# Nanobody variants against an ArsR family regulator

The target was an ArsR family transcriptional regulator from the Rhizobium/Agrobacterium group. The site lay mostly on helices, drawn from two separate stretches of its chain.

Target sequence: MKRASTLLTAMSNPRRLQVLSLIARQEIAVGVLAEQIGLSQSALSQHLAKLRRAGSVKTRRDSQHTYYSCRSAAVLTVLSALEAIAWTEQAAAPSRAKAKVAG

Starting nanobody (VHH): EVKLVESGGGLVQPGGSLRLSCAASGRSVSDMDMGWYRQTPGKQRDLVAGIFGIVLIEYGDSVKGRFTISRDNTKNTVYLQMNSLKPEDTAVYYCAAQGLPLRRPNAKMYWGQGTQVTVSS

All structures were computer models, and the effects on binding were predicted from them rather than measured. Residues were numbered sequentially along each chain, not by an antibody scheme. Every substitution was made in the nanobody, and each variant was built on, and compared with, the best design so far.

## Q98R and M109F

Gln98 and Met109, both in CDR3, had no assignable contacts because the starting design could not be placed reliably on the target. The pair was flagged as possibly having no effect on predicted affinity, and the starting design was retained. Arg98 hydrogen-bonded to target Gln90, and both new side chains lay against target Trp87 and Gln90, to no evident benefit.

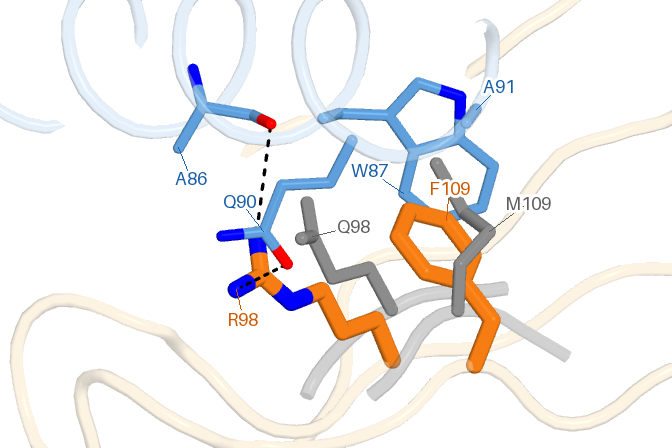
Q98R and M109F near target Trp87, Gln90 and Ala91, with old side chains gray, new ones orange and target residues blue. The close-ups each come from a single predicted structure, whose polar contacts are dashed; the description keeps to bonds found in a majority of the models.

## D33N

Asp33 in CDR1, likewise without defined contacts, became asparagine. This probably improved binding greatly, according to the prediction, and the variant became the best design so far. Asn33 hydrogen-bonded to target Glu83 and rested against target Trp87. Aspartate had presumably been repelled by Glu83, whereas a neutral amide of similar size could donate a hydrogen bond to it.

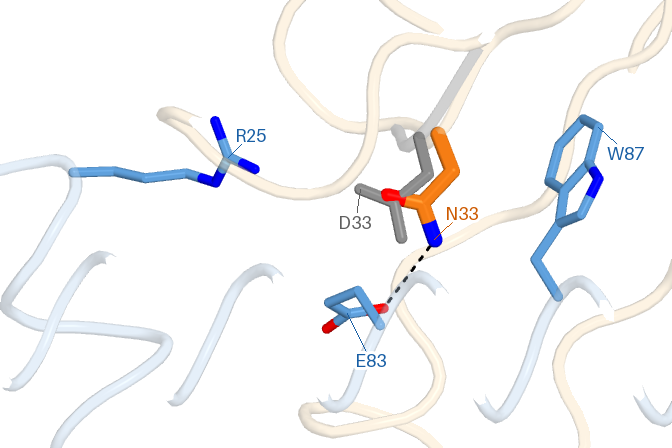
D33N with target Arg25, Glu83 and Trp87.

## S30Y and L102V

Ser30 in CDR1 hydrogen-bonded through its backbone to target Arg25, while Leu102 in CDR3 sat against target Leu79, Leu82 and Glu83. The variant was predicted to be less able to bind and was dropped. Tyr30 leaned on Arg25, and Val102 touched target Leu17 but no longer reached Leu79 or Leu82. Poorer coverage of that hydrophobic patch may have been responsible, although neither substitution was tested alone.

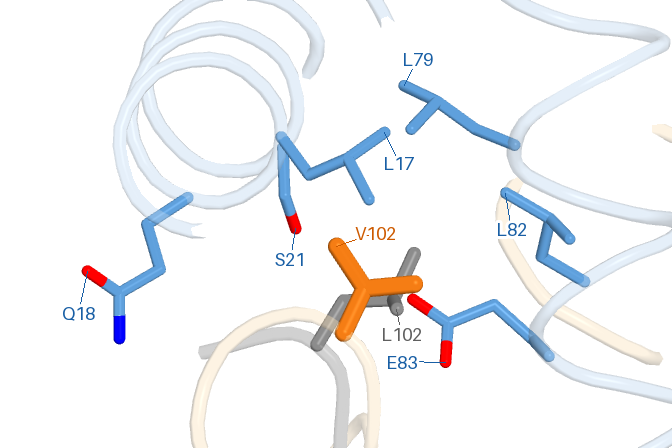
L102V among target Leu17, Leu79, Leu82 and Glu83.

## P101V

Pro101 in CDR3 touched target Ala86. With P101V in place, computed binding was stronger, and the substitution was carried forward. Val101 kept that contact and added a backbone hydrogen bond to target Glu83, while binder Leu102 reached target Leu17. Proline lacks a backbone NH, so supplying one beside the carboxylate was a likely source of the gain.

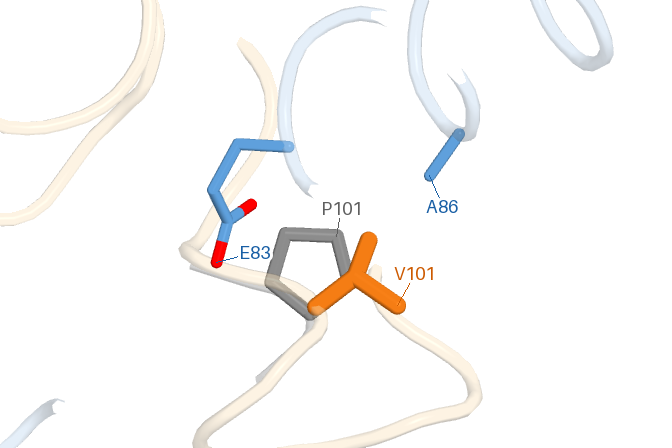
P101V beside target Glu83 and Ala86.

## Q98P

Gln98 in CDR3 lay against target Trp87. Q98P was flagged for a possible large loss of predicted affinity and was not kept. Pro98 still touched Trp87, but hydrogen bonds from binder Tyr37 to Trp87 and from binder Arg103 to target Ser21 disappeared. Proline's restricted backbone may have altered the loop and shifted the wider interface.

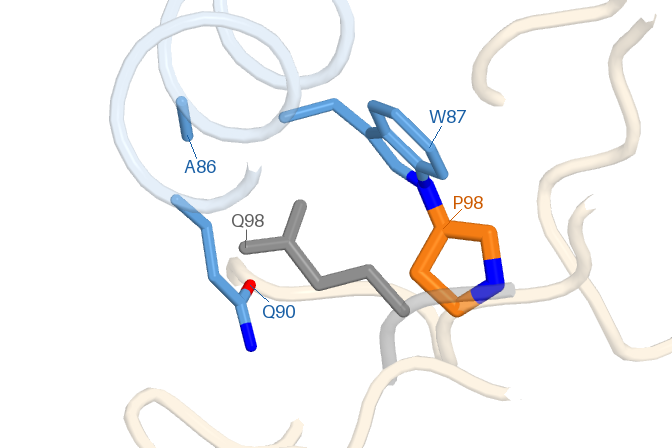
Q98P with target Ala86, Trp87 and Gln90.

## S30E and I54D

Ser30 made a backbone hydrogen bond to target Arg25, and Ile54 in CDR2 contacted target Ala24 and Arg25. Together the substitutions probably made no difference to modelled binding, and neither was adopted. Glu30 lay along Arg25, while Asp54 formed a salt bridge with it but lost Ala24. The new charge pair may merely have offset lost nonpolar contact.

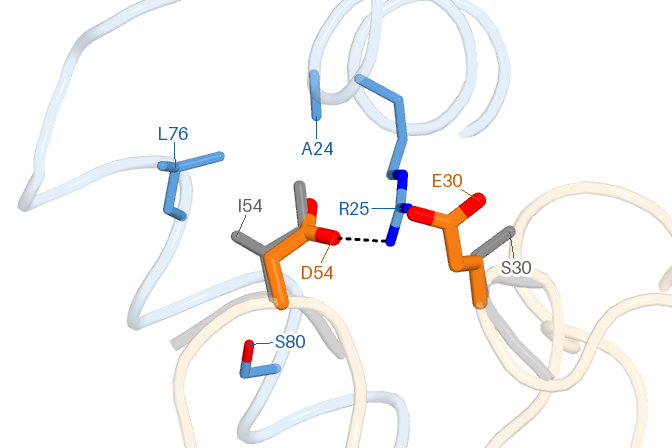
S30E and I54D near target Ala24, Arg25 and Ser80.

## G35D and I54V

Gly35 in CDR1 grazed target Trp87, and Ile54 rested on target Ala24 and Arg25. This variant was expected to leave the nanobody far less able to bind, and it was discarded. No reliable bound arrangement emerged, so new contacts could not be assigned. A charged side chain crowded against Trp87 was a plausible cause, but I54V could have contributed.

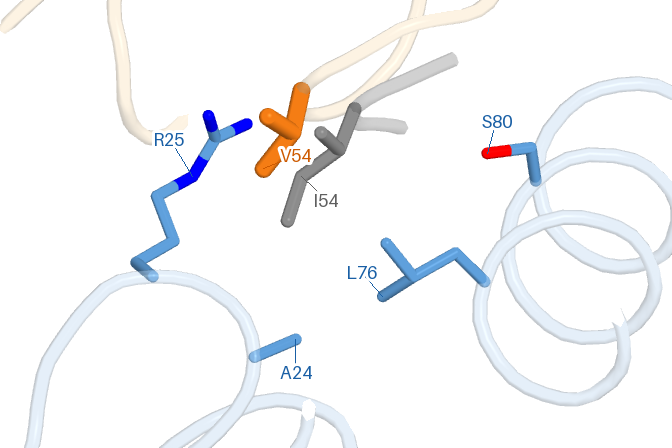
I54V near target Ala24, Arg25 and Ser80, with the variant laid onto the earlier design's pose.

## V55Y

Val55 in CDR2 contacted target Leu76 and made a backbone hydrogen bond to target Ser80. With tyrosine there, predicted binding was weaker than for the best design so far, so valine stayed. Tyr55 lost both interactions and only brushed Ser80, suggesting that the ring was too large to sit where valine had.

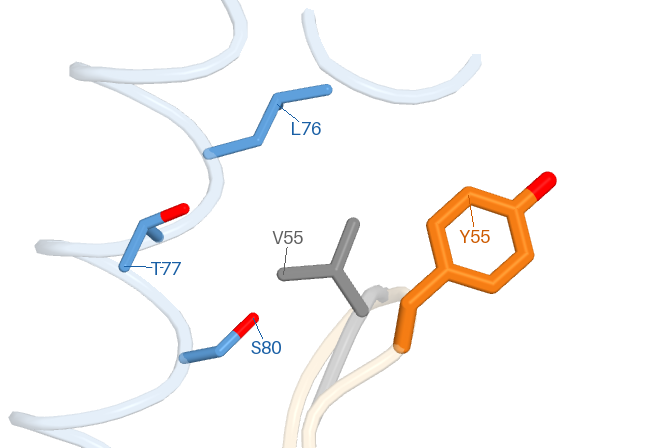
V55Y beside target Leu76, Thr77 and Ser80.

## I54L and R103V

Ile54 touched target Ala24 and Arg25. Arg103 in CDR3 hydrogen-bonded to target Ser21, contacted target Leu22 and lay close to the similarly charged Arg25. The pair was flagged for a possible gain in predicted affinity and became the best design so far.

Leu54 reproduced the isoleucine's contacts. Val103 gave up Ser21 but kept Leu22 and a backbone hydrogen bond to target Gln18. Target Arg25 now formed a salt bridge with binder Asp31 and was no longer close to binder Arg71. Reduced repulsion around Arg25 was a reasonable explanation, though the two substitutions' contributions were not separated.

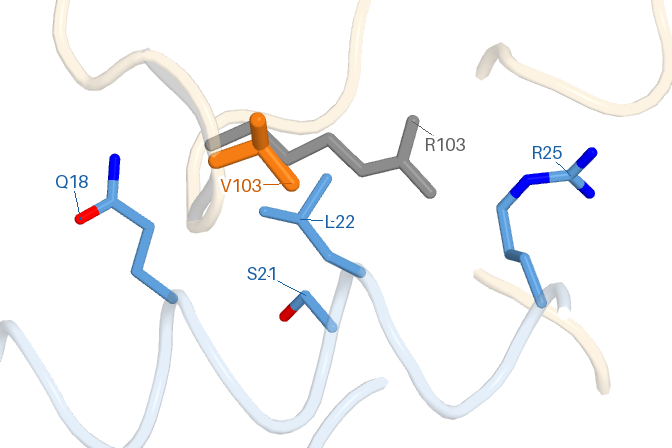
R103V with target Gln18, Ser21, Leu22 and Arg25.

## S30Q

Ser30 still engaged target Arg25 through its backbone. S30Q probably left computed binding unchanged, and serine was retained. Gln30 made the same hydrogen bond, which apparently did not depend on the side chain. Binder Arg71 again came near Arg25, without an evident penalty.

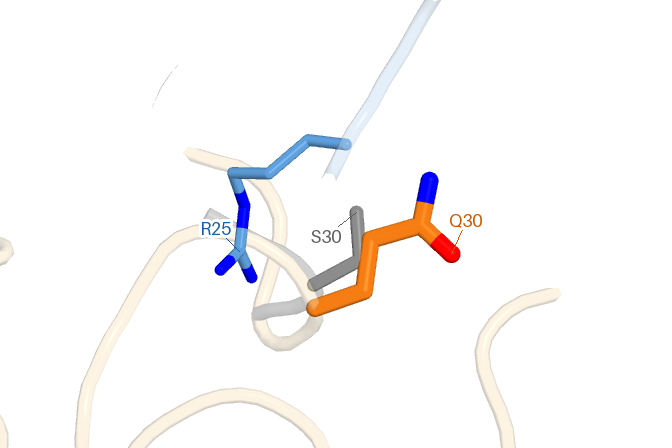
S30Q beside target Arg25.

## S30D

Ser30, with its backbone bond to target Arg25, was next replaced by aspartate. The variant was predicted to be about as able to bind as before and was not taken forward. Asp30 kept the bond and added a salt bridge to Arg25. Because binder Asp31 already paired with that arginine, another carboxylate may have had little to offer.

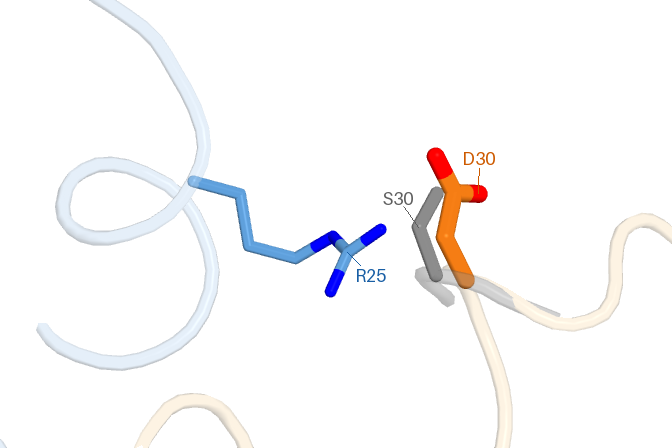
S30D beside target Arg25.

## N33R

Asn33 hydrogen-bonded to target Glu83 and fitted against both it and target Trp87. With N33R in place, predicted binding was far weaker, and asparagine was kept. The nanobody could no longer be positioned with confidence. Although arginine complements Glu83 in charge, it was probably too long for the space.

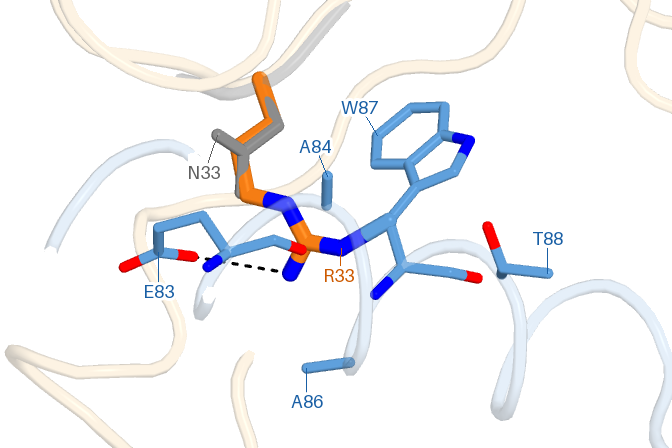
N33R among target Glu83, Ala84 and Trp87.

## L100Y

Leu100 in CDR3 lay against target Glu83. L100Y was flagged as possibly neutral for predicted affinity, leaving the best design so far unchanged. Tyr100 maintained that contact and also reached target Arg25. The position seemed to have room for a ring without profiting from it.

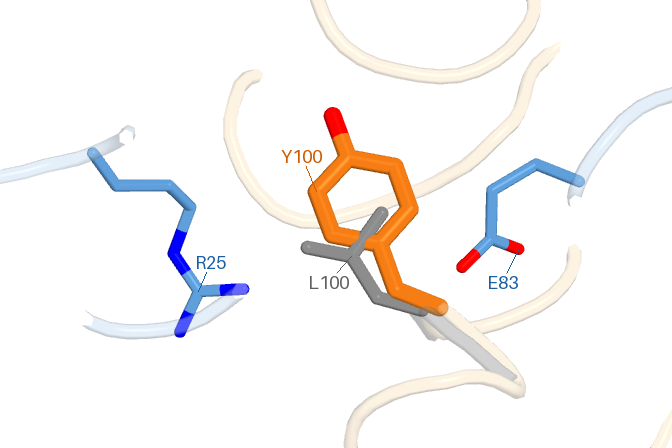
L100Y with target Arg25 and Glu83.

## A107P

Ala107 in CDR3 made only glancing contact with target Gln90. A107P probably impaired modelled binding and was rejected. Pro107 touched Gln90 just as lightly, so the contacts did not explain the loss. An effect on loop shape was one possibility.

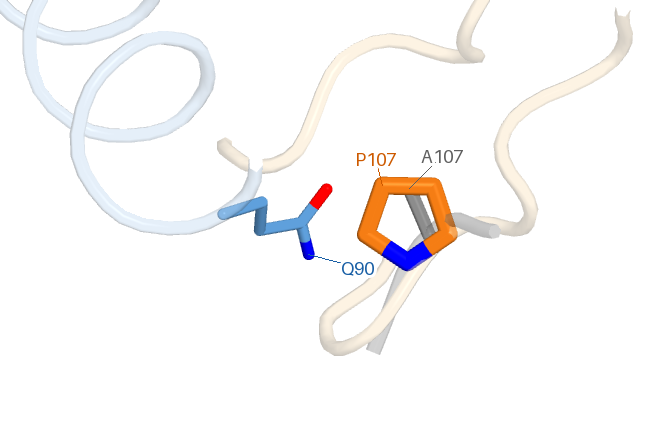
A107P near target Gln90.

## R104D and A107S

In CDR3, Arg104 had no persistent partner on the target, and Ala107 skimmed target Gln90. The variant was expected to bind about as well as the best design so far and did not replace it. Asp104 found no lasting partner either, and Ser107 remained at the fringe of Gln90, consistent with both side chains being peripheral.

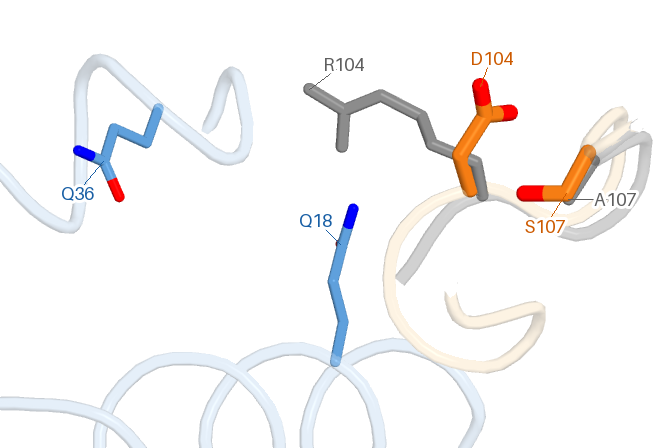
R104D and A107S with target Gln18 and Gln36.

## G35Q

Gly35 lay just within reach of target Trp87. With glutamine there, computed binding was far weaker, and glycine stayed. Gln35 pressed against Trp87 and hydrogen-bonded to it, but binder Asn33, Tyr37 and Met109 lost contact with target Trp87, Ala91 and Gln90, respectively. The added side chain may have wedged the surfaces apart, which would also fit the earlier variant containing G35D.

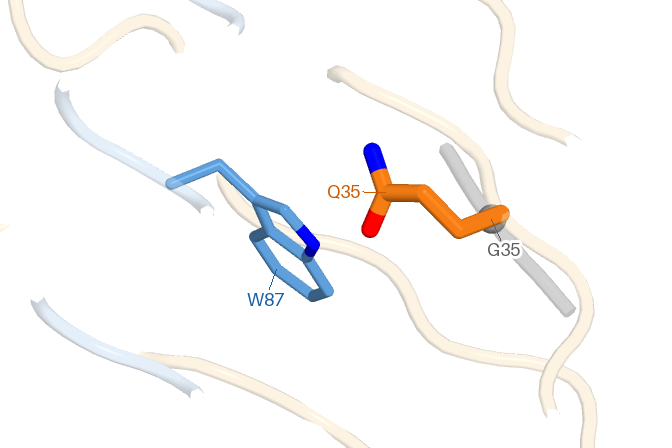
G35Q beside target Trp87.

## F52S

Phe52 in CDR2 lay against target Ala84 and Trp87 and made a backbone hydrogen bond to target Ser80. F52S was predicted to impair binding severely and was not kept. Ser52 preserved the backbone bond and touched target Glu83 and Ala84, but no longer met Trp87. Losing the aromatic ring beside the tryptophan was the likely cause.

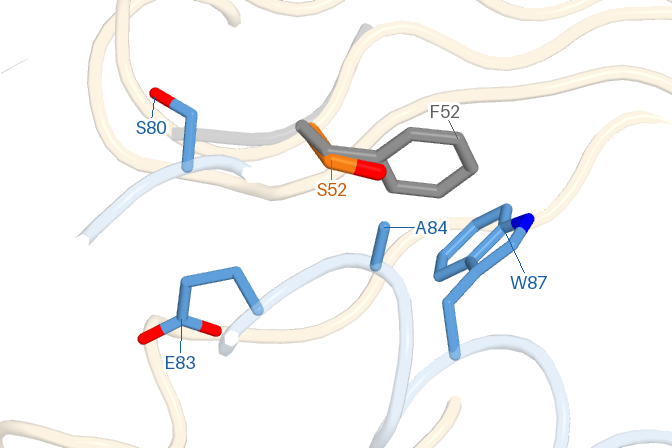
F52S with target Ser80, Glu83, Ala84 and Trp87.

## D33N, I54L, P101V and R103V combined

The best design overall carried these four substitutions. It was predicted to bind far better than the starting nanobody, and its interface was modelled with confidence.

Final sequence: EVKLVESGGGLVQPGGSLRLSCAASGRSVSDMNMGWYRQTPGKQRDLVAGIFGLVLIEYGDSVKGRFTISRDNTKNTVYLQMNSLKPEDTAVYYCAAQGLVLVRPNAKMYWGQGTQVTVSS

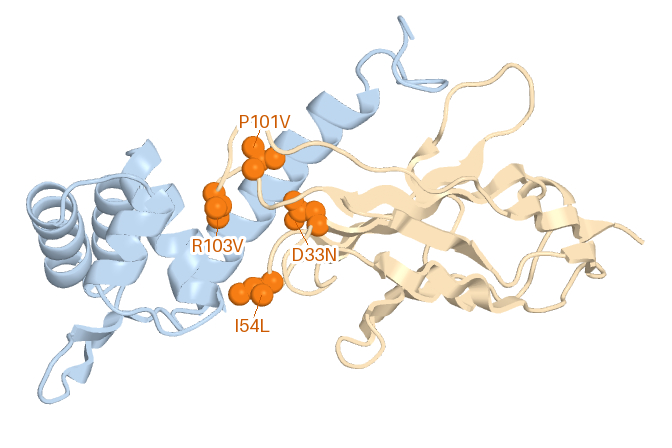
The final complex, with the target pale blue, the nanobody pale orange and side chains that differ from the start as orange spheres.

## What the target wanted from a binder

The predictions favored a close fit around target Trp87, which was surrounded by binder Asn33, Tyr37, Phe52, Ala96, Gln98 and Met109. They preferred an aromatic ring at binder position 52 and glycine at 35. Target Glu83 was best served by compact hydrogen-bond donors: a neutral amide at binder position 33 and backbone NH groups at 101 and 102.

Aliphatic side chains suited the target's leucines, with binder Val55 on target Leu76, Val103 on Leu22, and Leu102 among Leu17, Leu79 and Leu82, although the evidence at 102 and 103 came from paired substitutions. The CDR2 backbone held target Ser80. Near target Arg25, the predictions appeared to favor keeping positive charge away, but acidic residues beyond binder Asp31 brought no gain.

The predictions disfavored aspartate or arginine at binder position 33, added bulk at 35 and 55, a small polar residue at 52, and proline at 98, 101 and 107. Polar replacements at 30, tyrosine at 100 and the R104D and A107S pair were tolerated. A new hydrogen bond or salt bridge did not by itself signal stronger predicted binding, particularly when it came at the expense of existing packing.